The target is thiol reductase thioredoxin from Paenibacillus.

Target sequence: MKKLSSASEFEREIQGDQTAVVKFYADWCPDCKRLDQHFGQIISEYPTFNFYDVNVEELVDVAEGQDVRGIPSLLVFRNGQKVAHLHSANLKTPQQARDFLNTL

Starting minibinder sequence: NERRERLRRFREFLRREAEFIEEVLRRHRDLLSDREIRFARWVIRAIEEQQPDEEDIEIYAESLRKYRRRLERIIRERQ

Predicted starting complex, target first:
């Protein structure tokens, strides 16, 4: 899983036709830390998806522009288009992440 | 009961933290970078949207206290 360090990098990585799954997080977020304990396994379950991290504090313009209102959030892109958005209220357990990814 | 009272105190704490950040944006905006201003505004909205479980209240509160201390340091050092 690759951490995106700039808005330019974010814009480049979401342009491909492969499914890009972007996890928005912050270092102080307890739900984010709990999800991280399981996310390596989740990534291995979807080998055709490209997974990325965005730290909201570092890239606040990206989070704001994509309507990220809480963390963690999973946003999914294909060909530069956001095709799915899992809000933090519905991302409390690893199974909720799996259920969401299975719809893709 | 004690659980209900703890949640009430936490919600009041959140309100006070949001008000503090708003006051920083009103009185000390010139001491903050554009990114710091945008993040401060993002935090205010996140406070309104986050619904931490009861077991996470203290961790979330400590995170906001750290952020407040960071803003206080910025104001003190950049004035």
């Amino acid at each position: 899983m690759k951490k995106l360090s700039s808005a330019s990098e974010f814009e480049r990585e979401i342009q491909g036709d492969q499914t890009a799954v972007v996890k928005f997080y912050a270092d102080w977020c307890p739900d984010c830390k709990r999800l991280d304990q399981h996310f390596g396994q989740i990534i291995s379950e979807y080998p055709t998806f490209n997974f990325y991290d965005v730290n909201v504090e570092e890239l606040v313009d990206v989070a704001e522009g994509q309507d990220v209102r809480g963390i963690p959030s999973l946003l999914v892109f294909r060909n530069g288009q956001k095709v799915a958005h899992l809000h933090s209220a519905n991302l409390k357990t690893p199974q909720q992440a799996r259920d969401f990814l299975n719809t893709l | 009961n004690e659980r209900r009272e703890r949640l009430r105190r936490f919600r009041e704490f959140l309100r006070r933290e949001a008000e503090f950040i708003e006051e920083v944006l009103r009185r000390h905006r010139d001491l903050l970078s554009d990114r710091e201003i945008r993040f401060a505004r993002w935090v205010i909205r996140a406070i309104e949207e986050q619904q931490p479980d009861e077991e996470d209240i203290e961790i979330y509160a400590e995170s906001l206290r750290k952020y407040r201390r960071r803003l206080e340091r910025i104001i003190r050092e950049r004035q």

All structures and binding outcomes here come from computation, and none has been measured.

The predicted outcome of Trp42Val is a loss of binding to the target. In the starting design, Trp42 on the binder's second helix lies against target Val56, Val60, Arg69 and Ile71 and hydrogen-bonds to the backbone of Val68. The mutant cannot be placed reliably. Valine probably falls short because it can neither span this patch nor donate a side-chain hydrogen bond.

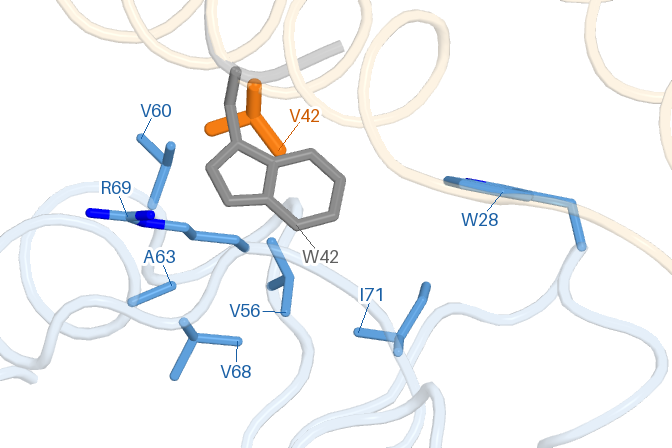
Trp42Val, overlaid on the earlier pose near target Val56, Val60, Val68, Arg69 and Ile71, with the old side chain gray, the new one orange and target residues blue. Each close-up shows one of several predicted models, with close polar atoms joined by dashes; the text counts only contacts that most of the models share.

The model says Trp42Val, Glu49Asp and Arg70Val together greatly weaken the interface. Besides removing the tryptophan, this mutant shortens the side chain resting on target Arg69 and gives up binder Arg70's salt bridge to target Glu57. Its pose is uncertain. It fares worse than Trp42Val alone, suggesting a further cost from one or both added changes.

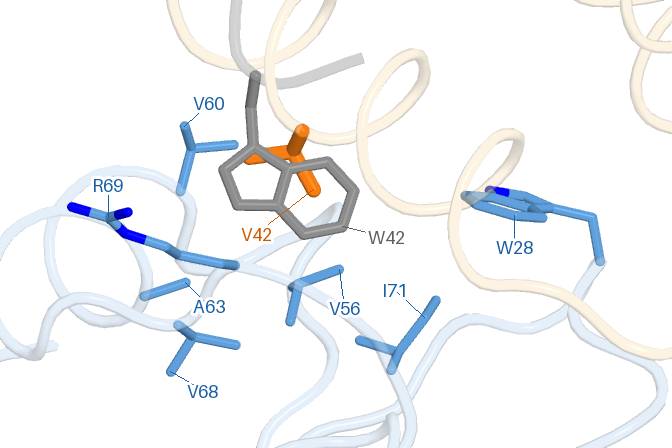
Trp42Val, with target Val56, Val60, Val68, Arg69 and Ile71.

For binding to the target, Ser33Thr is predicted to be neutral. Neither side chain makes lasting contact from this binder loop, so the extra methyl group probably has little to act on. The starting design remains the running best.

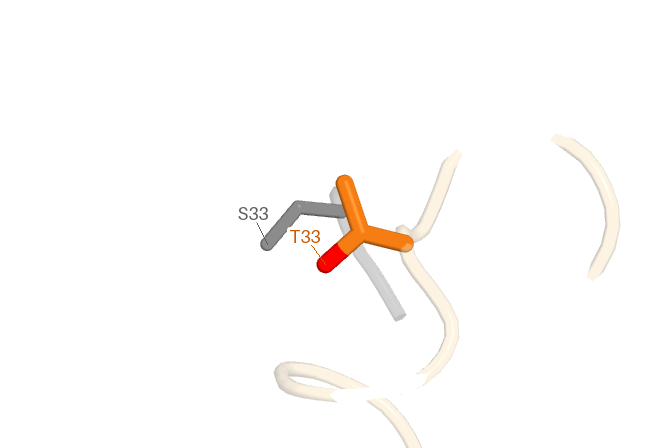
Ser33Thr, with no target residue near enough to draw.

The computed outcome of Glu49Lys is a loss of binding. Glu49, on the second helix, sets a negative side chain against target Arg69. Lysine would bring two positive charges together, a plausible cause of the loss, though the mutant has no dependable pose to confirm it.

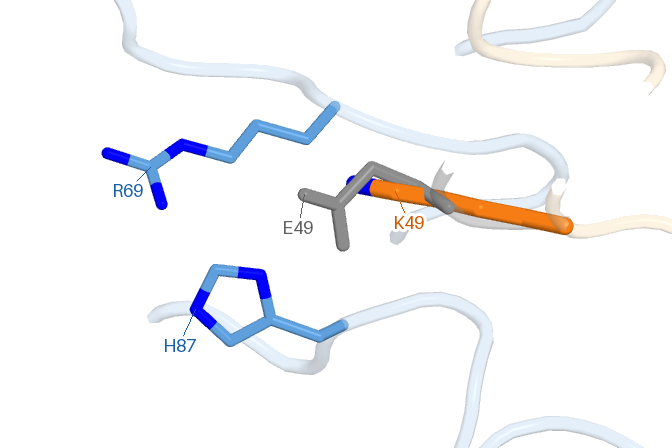
Glu49Lys, with target Arg69 and His87.

The model says Arg38Lys, Phe39Gln and Gln50Glu jointly weaken the interface. Binder Arg38 lies over target Val60 and forms salt bridges with Asp61 and Glu64. Its neighbor Phe39 meets target Glu57 and Val60, while loop residue Gln50 grazes Gly70, Ile71 and Ser88. Making position 39 polar may hurt, but the three effects cannot be separated and the new contacts are unresolved.

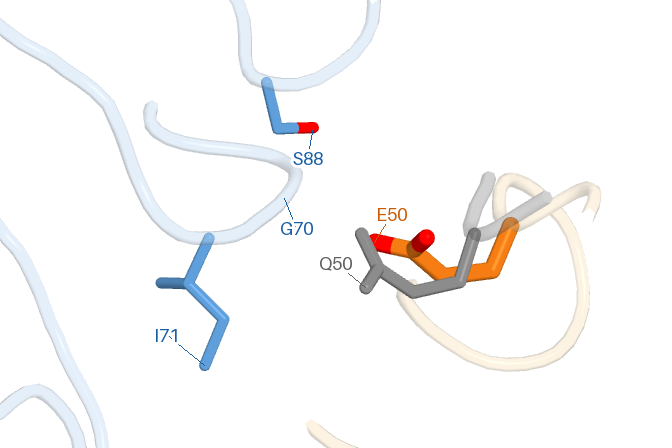
Gln50Glu, overlaid on the earlier pose beside target Gly70, Ile71 and Ser88.

For predicted binding, the combination of Arg35Leu, Ala46Asp and Glu49Asp is detrimental. All three sit on the second helix, where Arg35 brushes target Glu57, Glu58 and Val60, Ala46 just reaches Arg69, and Glu49 rests on it. No clear binding arrangement emerges. Adding negative charge near that arginine is apparently not enough to offset whatever this set of changes costs.

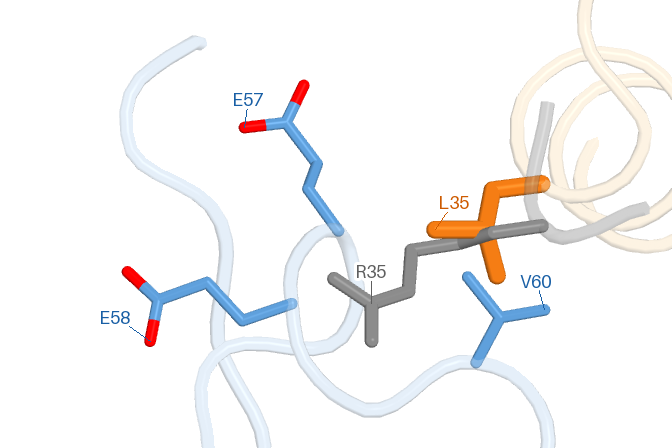
Arg35Leu, with target Glu57, Glu58 and Val60.

The expected outcome of Ala46Arg, Gln51Tyr and Ile59Phe is a loss of binding. The first change puts a positive charge near target Arg69, the second alters a loop residue with no regular partner, and the third enlarges a third-helix side chain touching target Pro30. Repulsion and crowding are both possible, but the mutant's placement is too uncertain to tell.

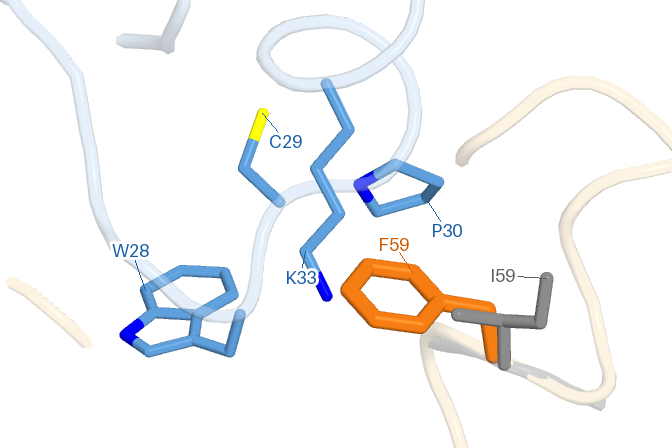
Ile59Phe, overlaid on the earlier pose beside target Trp28, Cys29, Pro30 and Lys33.

The model says Arg35Lys, Arg38Trp and Arg45Lys together weaken the interface. Tryptophan cannot replace binder Arg38's salt bridges to target Asp61 and Glu64, and lysine offers a shorter reach than Arg45, which also pairs with Glu64. Poorer pairing with this acidic patch is a reasonable inference, although the pose is unsettled and no change is isolated.

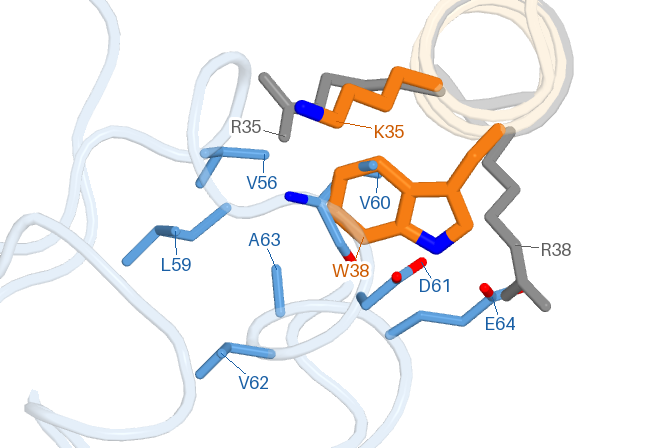
Arg38Trp and Arg35Lys, overlaid on the earlier pose near target Val60, Asp61 and Glu64.

For binding to the target, Phe39Leu is predicted to be beneficial. Leucine keeps the contact with target Val60 and drops the one with Glu57. Elsewhere, the backbone of binder Gln51 gains a hydrogen bond to target Lys92. A smaller hydrophobic side chain may let the binder settle more favorably, and this mutant becomes the running best.

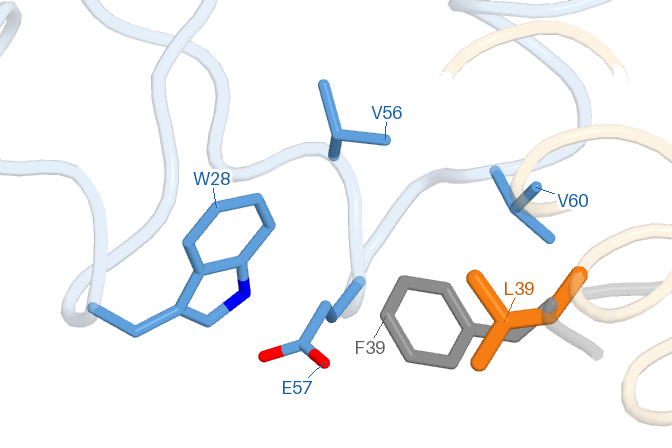
Phe39Leu, with target Trp28, Val56, Glu57 and Val60.

The predicted outcome of Asp53Arg is a gain in binding. In the loop between the second and third helices, Asp53 sits close to the like charge of target Asp31. Arginine turns that encounter into a salt bridge, hydrogen-bonds to the backbone of target Lys92 and lies against target Arg34. These gains seem to outweigh having two arginines close together, and the change is carried forward.

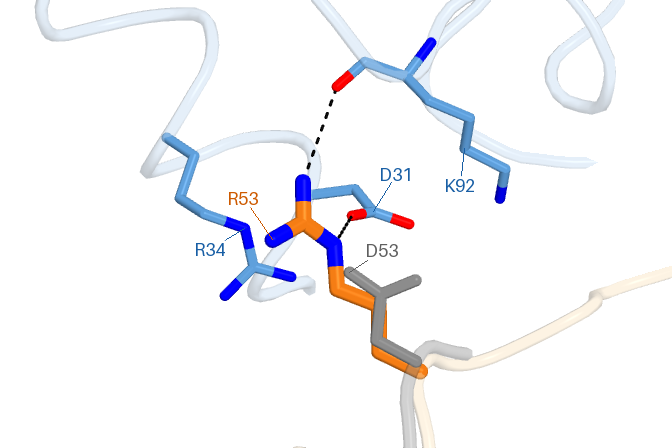
Asp53Arg, with target Asp31, Arg34 and Lys92.

The model says Leu39Glu severely weakens the interface. Leucine's nonpolar contact with target Val60 gives way to a mutant with no trustworthy pose. A carboxylate is probably ill suited to covering a valine, especially with target Glu57 nearby. The running best keeps Leu39.

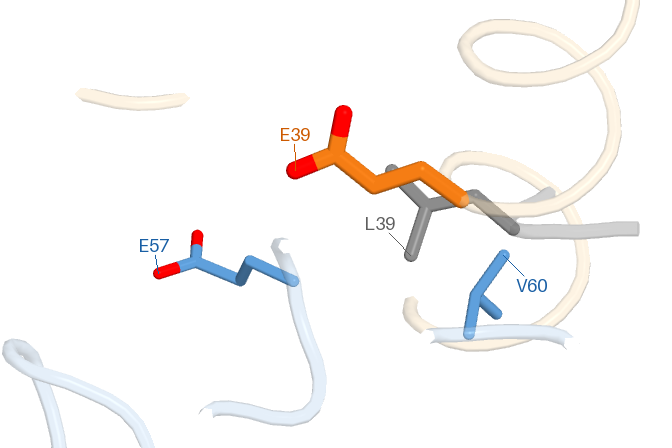
Leu39Glu, with target Glu57 and Val60.

For predicted binding, Ala46Phe is strongly beneficial. Where alanine only skims target Arg69, phenylalanine reaches target Trp28 and Ile71. The ring likely covers hydrophobic surface that a methyl group leaves unused, one helical turn from binder Trp42. Phe46 joins Leu39 and Arg53 in the running best.

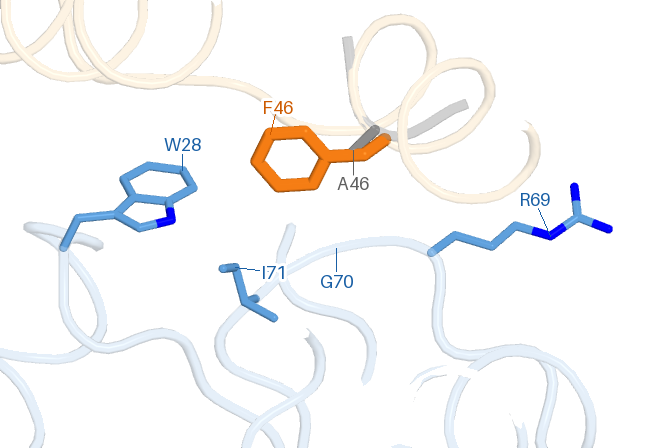
Ala46Phe, with target Trp28, Arg69, Gly70 and Ile71.

The computed outcome of Arg35Lys, Pro52Val and Ser63Ala is a gain in binding. By now binder Arg35 hydrogen-bonds to the backbone of target Glu58, and lysine preserves that bond while adding contact with Val60. Loop position 52 has no stable partner before or after. On the third helix, alanine meets target Trp28 as serine does, with a less polar and more helix-friendly side chain. No one change can be credited, and all three are carried forward.

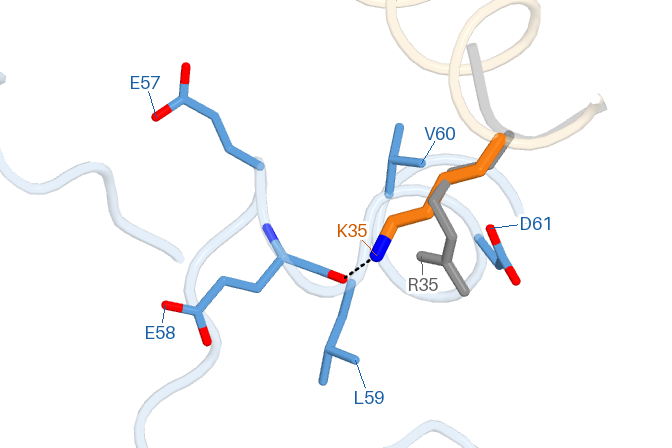
Arg35Lys, with target Glu57, Glu58, Val60 and Asp61.

The model says Ile47Tyr leaves the interface about as strong as before. Isoleucine at this second-helix position has no consistent target contact. Tyrosine makes a glancing one with target Trp28, while binder Glu49 stops resting on Arg69. The two effects may cancel, and the running best retains Ile47.

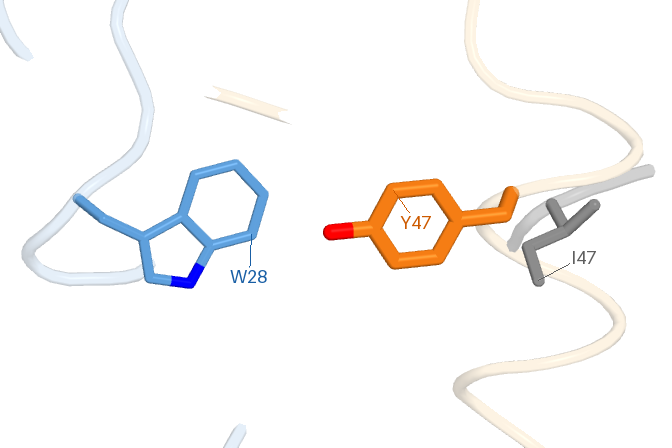
Ile47Tyr, with target Trp28.

For binding to the target, Ile59Thr is expected to be neutral. Both side chains branch at the beta carbon and both touch target Pro30, so the smaller, more polar threonine seems to supply enough of the same shape. Ile59 stays.

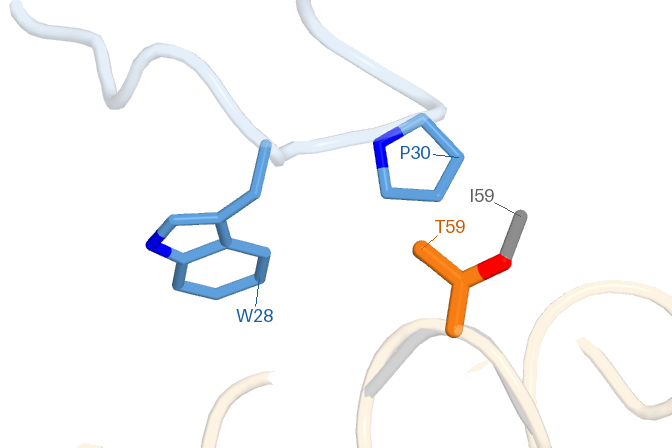
Ile59Thr, with target Trp28 and Pro30.

The predicted outcome of Asp56Glu is a large loss of binding. On the binder's third helix, both acids touch target Pro30, sit near Asp31 and form a salt bridge with Arg34, so the local contacts do not explain it. Elsewhere, binder Phe46 loses contact with target Gly70 and binder Glu55 loses its salt bridge to Arg34, while Leu39 picks up target Glu57. The extra methylene may shift how the binder sits. Asp56 is retained.

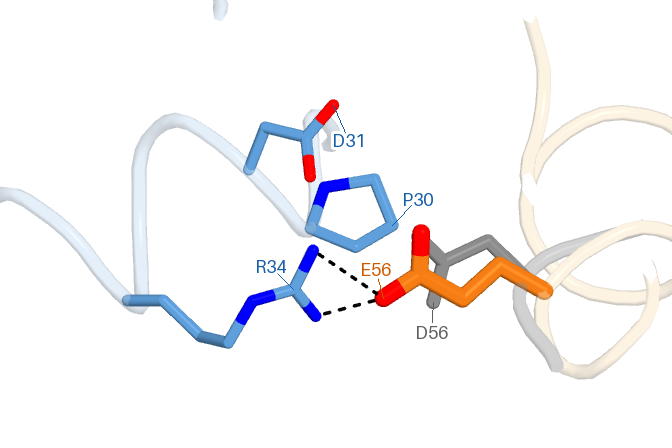
Asp56Glu, with target Pro30, Asp31 and Arg34.

The best design overall carries Arg35Lys, Phe39Leu, Ala46Phe, Pro52Val, Asp53Arg and Ser63Ala. It is predicted to bind far better than the starting design, with a confidently modelled interface.

Final sequence: NERRERLRRFREFLRREAEFIEEVLRRHRDLLSDKEIRLARWVIRFIEEQQVREEDIEIYAEALRKYRRRLERIIRERQ

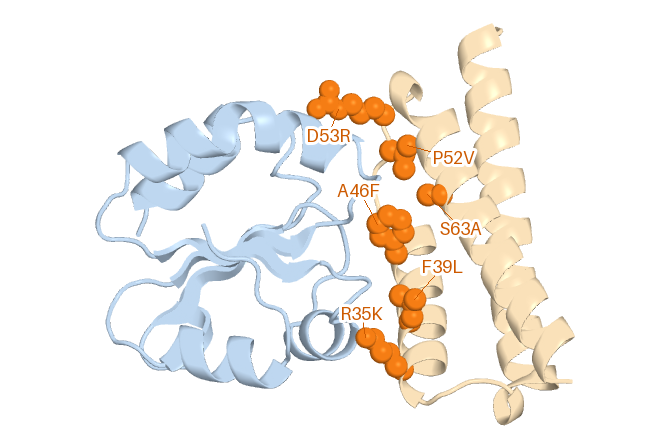
The final complex, with the target pale blue, the binder pale orange and the side chains that differ from the start as orange spheres.

The predictions favor a hydrophobic core presented by the binder's second helix. Position 42 suits tryptophan, which covers target Val56 and Val60 and bonds to the Val68 backbone. Position 46 rewards a phenylalanine ring against target Trp28, Gly70 and Ile71, and position 39 prefers leucine against Val60. From the third helix, Ile59, Tyr60 and Ala63 cover target Trp28 and Pro30, with threonine tolerated at 59.

Around that core, the predictions favor matched charges: binder Arg53 with target Asp31, Glu49 with target Arg69, and Glu55 and Asp56 with target Arg34. The best design also pairs binder Arg38 with target Asp61 and Arg45 with target Asp67, and its Lys35, Gln50 and Gln51 add hydrogen bonds, though none of these five positions is tested alone. The changes to avoid, by these predictions, are shrinking binder Trp42 to valine, placing an acid at 39, reversing the charge at 49 and lengthening Asp56 to glutamate.